Engineer: The target is a DUF2383 domain-containing protein from a Gammaproteobacteria bacterium: MSEKDIDMIERVIHINKDASQFFKAIQQSAESFELKGRMAALYEIHRNIVQNLKMHLTLKENKDQHTLEDELKVAKNDEIFNECFTKLNAQNDHELIGQIEAAEDQCEGMIKNMVKDSEVLKSTKEVIARQMLYLKKSFEYFKSLKSI

The starting design is a 94-residue minibinder: MLDALRDVMDRLRDALDAIGRVIDRVEPTPEEEARIEAALDFLDEARAILDDIGDDGSDDDDELLDLYERAQQYLNELNMLLYALEYRVERARQ

Computed backbone of the complex, before any changes:
Amino acid sequence: MSEKDIDMIERVIHINKDASQFFKAIQQSAESFELKGRMAALYEIHRNIVQNLKMHLTLKENKDQHTLEDELKVAKNDEIFNECFTKLNAQNDHELIGQIEAAEDQCEGMIKNMVKDSEVLKSTKEVIARQMLYLKKSFEYFKSLKSI
Amino acid sequence: MLDALRDVMDRLRDALDAIGRVIDRVEPTPEEEARIEAALDFLDEARAILDDIGDDGSDDDDELLDLYERAQQYLNELNMLLYALEYRVERARQ
Repeated sequence: MSEKDIDMIERVIHINKDASQFFKAIQQSAESFELKGRMAALYEIHRNIVQNLKMHLTLKENKDQHTLEDELKVAKNDEIFNECFTKLNAQNDHELIGQIEAAEDQCEGMIKNMVKDSEVLKSTKEVIARQMLYLKKSFEYFKSLKSI
Repeated sequence: MLDALRDVMDRLRDALDAIGRVIDRVEPTPEEEARIEAALDFLDEARAILDDIGDDGSDDDDELLDLYERAQQYLNELNMLLYALEYRVERARQ
């Protein structure tokens, strides 16, 4: 795995780490039981992607966990995260959940395009694609609970 | 790696236990029952795999990583299910 492959995985980690922190903040400030539960679900989806990719780097690339965490701490907000999640302006919970659904769809698409256009190994693209499939499956289940 | 996997499996067991307590008060749909059953089947599969690995340690990091990711998927789905079931309990009390 080259430095370009590691940098791509770390970028995807950074996007999902920012998203998880964003949803955690909303969850902590929410007053309704339903909004808290929904934001907690979104937090966990993105946190799991972060943990999966971190585990991949530590096991497959012999990256020390402490060094990896230090590298990720200096990362700045990614353009993709900012474009997808920081423009929400909903006036109520229903509208907010709908805007988040659109933002998640956009974010998934932008990550897939970023990876598709990159010079990383096919195996690296497959690792990231597996996380995007996880995101898609989890998000479809999240949307199915909406009609309860 | 083994410690992380065991931790996720413990959390999965805890989620199933919490769901078990809630379904005494609200009946799950057939789809929800199928998700619970699939998670129980996965937990049995994962424990059997870990028993085969034993104290020799893993000689296949890809297998352990796959198991870890599958465990996280089930845990995430069960946590969402638990929230949905708890919401139905809360609504019924109102």

Where do they meet?

Analyst: The binder's third helix lies along a helical face of the target, running from target M55 and K60, past N48, N52 and Y134, to Y141 and F33. All structures and outcomes here are computed, and none is measured.

Engineer: Does a binder variant with E31R and L81F retain, exceed or fall short of the starting design's binding?

Analyst: It is predicted to fall short. Binder E31 in helix 2 and L81 in helix 3 both graze target Y141. The variant has no reliable placement, so contacts cannot say whether the charge reversal or the larger ring is responsible.

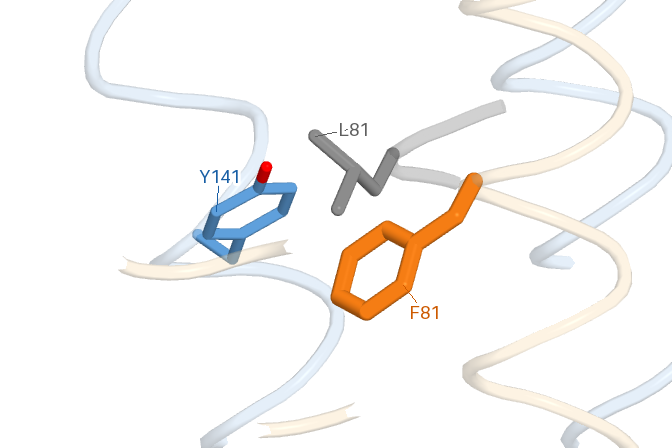
L81F is shown near target Y141, with the old side chain gray, the new one orange and the target blue. The close-ups each come from a single predicted structure, whose polar contacts are dashed; a bond that most other predictions lack is treated as absent in the text.

Engineer: If Y68L were built, would it beat the starting design?

Analyst: Probably not; it is expected to bind less well. Leucine at this helix 3 position still rests against target M55, and binder N76 gains contact with target I45. The broader tyrosine ring may cover the methionine better.

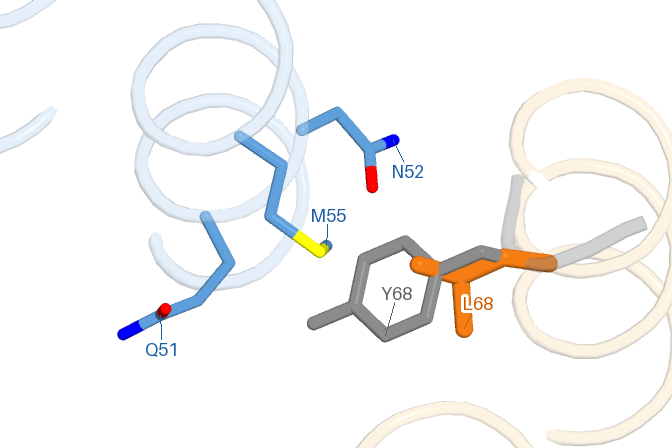
Y68L is shown with target Q51, N52 and M55.

Engineer: Would L81F alone bind more weakly or more strongly?

Analyst: More weakly, by prediction. Phenylalanine only skims target Y141, as leucine does. Binder E69 gains packing on target Y134, but binder Q72 loses its hydrogen bond to target N52, so the added bulk may disturb the helix's fit.

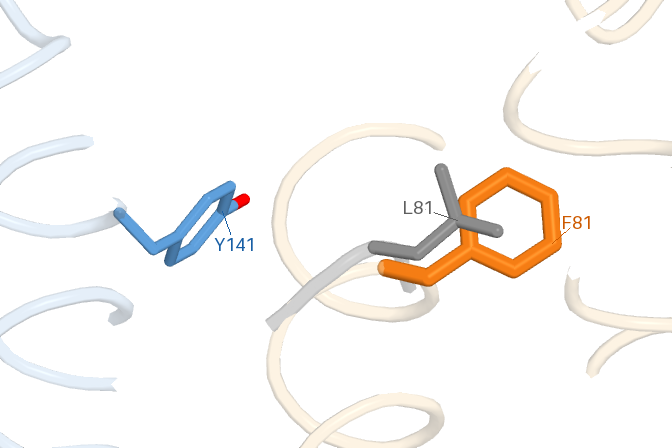
L81F is shown beside target Y141.

Engineer: How does E69V with L81R compare with the starting design?

Analyst: Its predicted binding falls far short, with no dependable pose. Valine cannot reproduce binder E69's salt bridge to target R130 or its hydrogen bond to Q131, while arginine puts a charge at a hydrophobic position. Either helix 3 mutation could be costly.

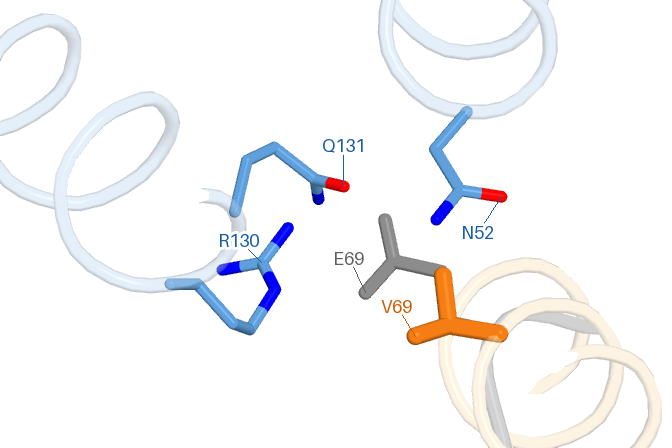
E69V, laid onto the earlier design's pose, is shown with target N52, R130 and Q131.

Engineer: Assuming Q72N were built, would it bind better?

Analyst: Most likely, yes: the predicted gain is large, and it becomes the parent sequence. Asparagine, one methylene shorter, keeps this helix 3 position packed against target N48 and hydrogen bonded to N52, while its bond to N48 now involves backbone. Binder E69 and N76 gain packing on target Y134 and E44, respectively. The shorter amide plausibly lets the helix sit closer.

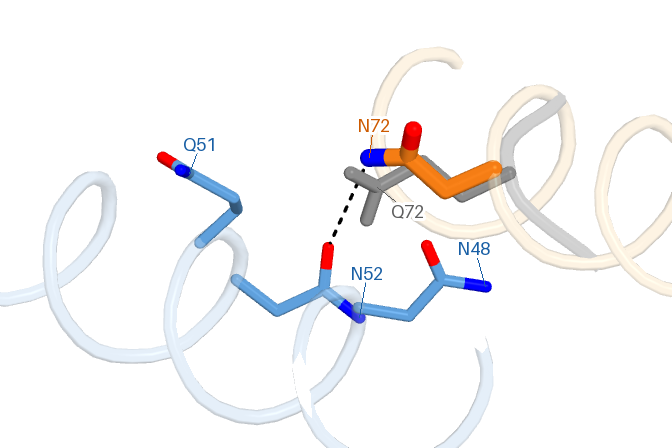
Q72N is shown with target N48, Q51 and N52.

Engineer: Would E69N with E77R be weaker or stronger than that parent sequence?

Analyst: Much weaker, the prediction says, and its placement is uncertain. In the parent sequence, these helix 3 glutamates form salt bridges with target R130 and K137. Removing both acids and adding a positive charge probably suits that basic patch poorly, though their separate effects are unknown.

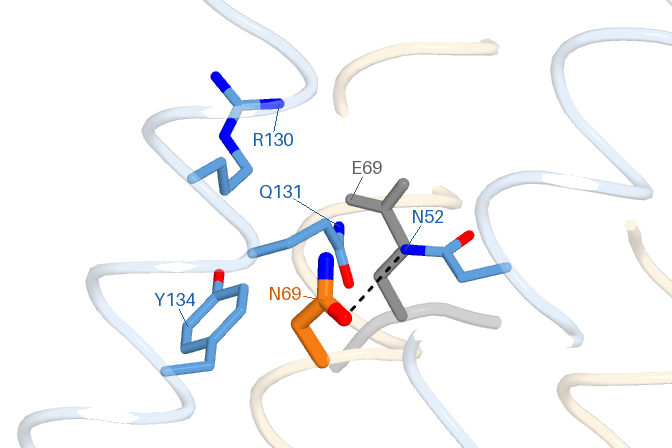
E69N is shown with target N52, R130, Q131 and Y134.

Engineer: Does R70L with N79Y match, exceed or trail the parent sequence?

Analyst: It trails far behind in predicted binding. On helix 3, leucine gives up R70's faint contact with target Y134, while tyrosine packs against target E44, which N79 only brushes. Binder Q73 loses its hydrogen bond to target S138, and the packing gained with Q72N disappears.

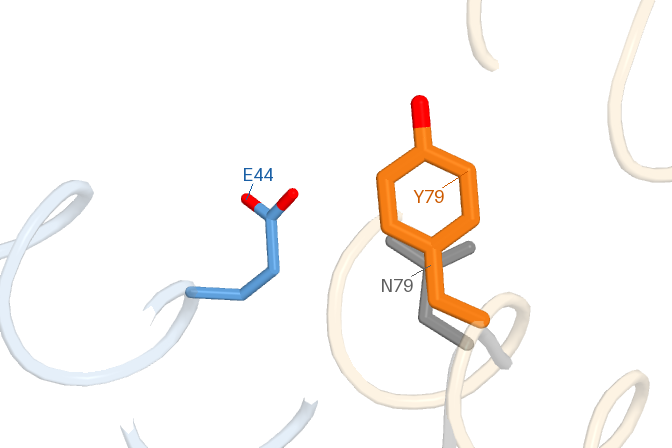
N79Y is shown beside target E44.

Engineer: Would R35T, if built, beat the parent sequence?

Analyst: Probably not; its computed binding is far worse. Binder R35 reaches from helix 2 to lie against target Y141, and threonine seems too short to do so. Binder E77 also loses its packing on Y141, and binder M80 on target L145, suggesting that the arginine supports neighboring contacts.

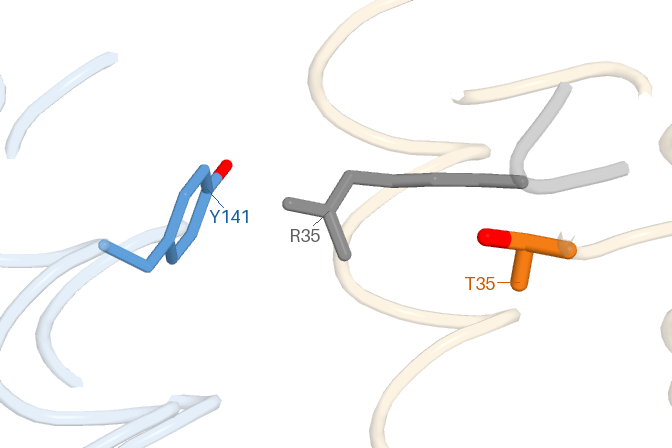
R35T is shown with target Y141.

Engineer: Is R70L on its own weaker or stronger?

Analyst: Weaker, as modelled. Leucine makes no lasting target contact, and binder E69, Q73 and N76 suffer the same losses as when N79Y accompanies it. R70 may therefore help position its neighbors. The pair fares worse still, which suggests that N79Y adds a cost despite its packing.

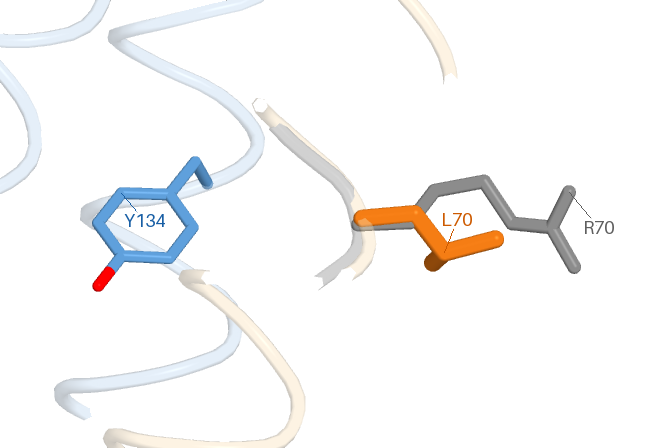
R70L is shown near target Y134.

Engineer: Does R35F retain the parent sequence's binding, exceed it or fall short?

Analyst: It is predicted to fall far short. The ring finds no stable contact with target Y141. Binder Y83 gains a hydrogen bond to the backbone of target E34, but binder N76 leaves target E44. Since threonine also fails, arginine's reach or charge probably matters; both suit contact with an aromatic ring.

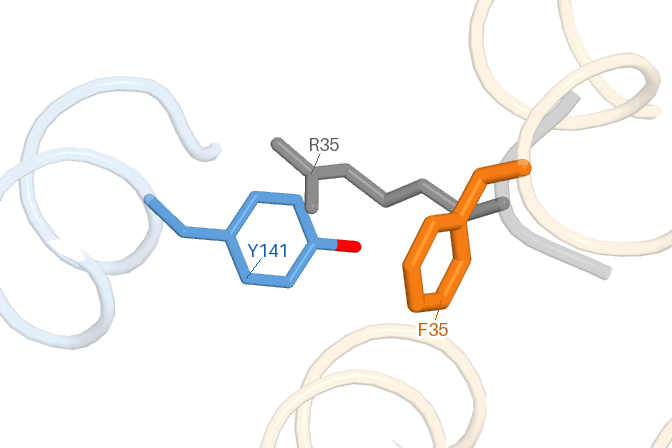
R35F is shown with target Y141.

Engineer: Suppose L65M and Y68E were built together. Would that variant bind better?

Analyst: Probably not; it is expected to be far weaker. These helix 3 residues normally cover target Q51, M55, H56 and L59. In the variant the binder shifts, leaving both barely in reach of target R130 and breaking the salt bridge between binder D62 and target K60. New contacts from helix 1 do not compensate. A charge beside M55 is plausibly unfavorable, but neither mutation is isolated.

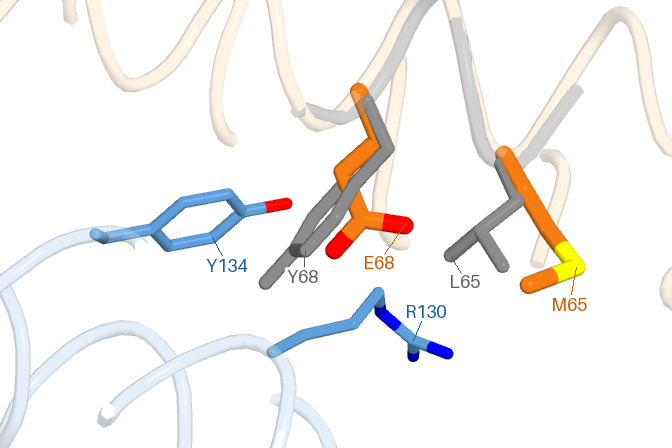
L65M and Y68E are shown with target R130 and Y134, with the old binder laid onto the new pose.

Engineer: Would M1A bind more weakly or more strongly?

Analyst: More strongly, by prediction, so it joins Q72N in the parent sequence. In the binder's N-terminal loop, alanine keeps contact with target L59 and gives up M55. Far away, binder E90 gains packing on target F33. These contacts do not clearly explain the gain.

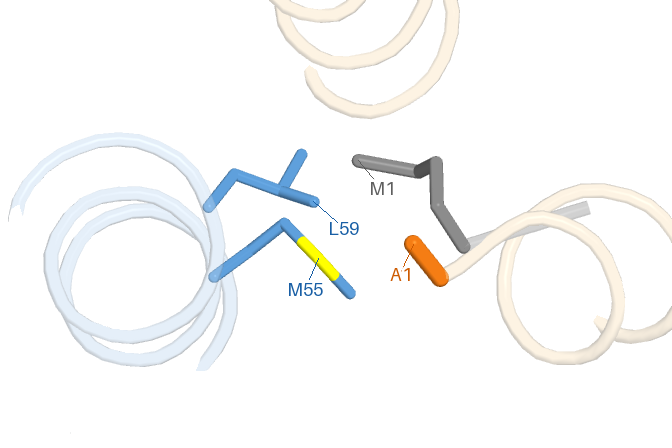
M1A is shown with target M55 and L59.

Engineer: Does Q73F with R91E retain, exceed or fall short of that binding?

Analyst: It is predicted to exceed it, and both helix 3 mutations carry forward. Phenylalanine gives up the hydrogen bond to target S138 and lies against Y134 and K137, whose ring and long carbon chain suit an aromatic partner. The gain comes even though binder E77 loses its K137 salt bridge and Y141 packing, and binder N76 leaves target I45. Position 91 has no persistent target contact either way, but its charge reversal could still contribute.

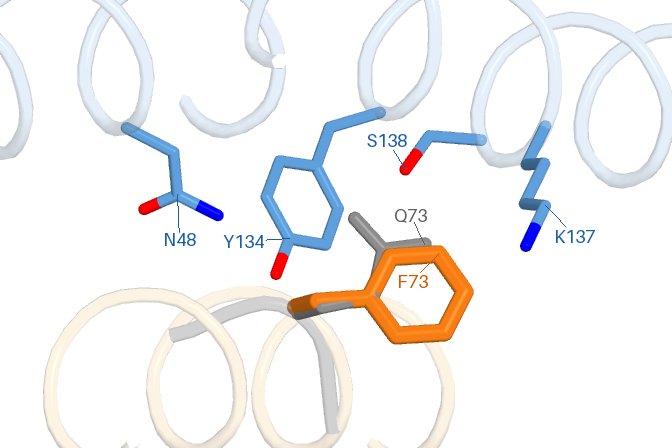
Q73F is shown with target N48, Y134, K137 and S138.

Engineer: If Y68S were built, would it beat this parent sequence?

Analyst: Probably not; modelled binding is far worse. Serine loses the ring's packing against target Q51 and M55. Binder N72 also loses packing on target N48, and binder N76 and M80 lose contacts with target S138. A hydroxyl alone apparently cannot stand in for tyrosine.

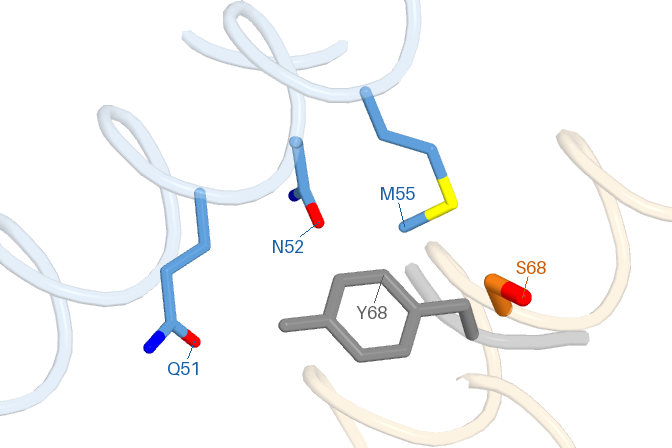
Y68S is shown with target Q51, N52 and M55.

Engineer: Would D61I be weaker or stronger?

Analyst: Probably neither; predicted binding is roughly equal, and the parent sequence stays. Isoleucine in helix 3 keeps contact with target L59 and adds K60, and binder L65 gains both. The extra packing brings no evident benefit.

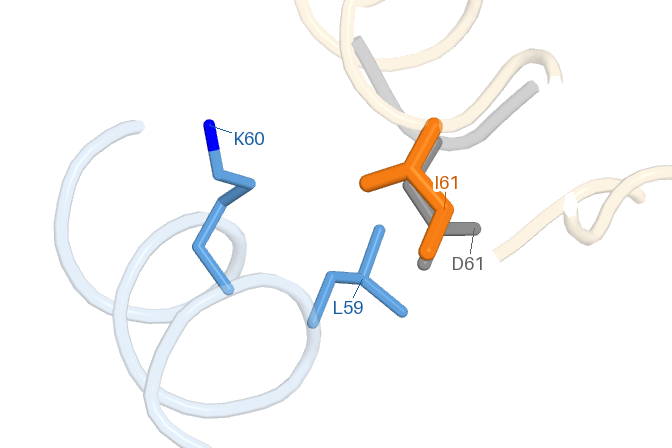
D61I is shown with target L59 and K60.

Engineer: Which design comes out best overall?

Analyst: The one carrying M1A, Q72N, Q73F and R91E, with a confidently modelled interface and far better predicted binding than the start: ALDALRDVMDRLRDALDAIGRVIDRVEPTPEEEARIEAALDFLDEARAILDDIGDDGSDDDDELLDLYERANFYLNELNMLLYALEYRVEEARQ

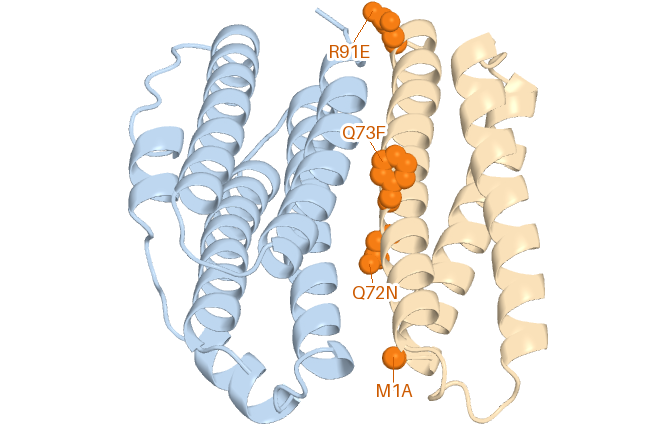
The final complex shows the target in pale blue and the binder in pale orange, with M1A, Q72N, Q73F and R91E as orange spheres.

Engineer: What does this target want from a binder?

Analyst: The predictions favor an interface carried by helix 3, with a short amide at binder position 72 for target N48 and N52, and tyrosine at 68 over target M55. They also favor arginine at binder 35 beside target Y141, arginine at 70 and alanine at 1. Phenylalanine at 73, against target Y134 and K137, is favored in combination with R91E. An acid at 69 facing target R130 looks worth keeping, though that evidence comes from paired mutations. Binder L65, M80, Y83 and Y87 supply hydrophobic packing, but none is tested alone.

The predictions argue against replacing the ring at 68 with a smaller side chain, swapping out R35 or R70, or placing phenylalanine at 81. More tentatively, they discourage tyrosine at 79 and a positive charge at 77, near the target's basic patch.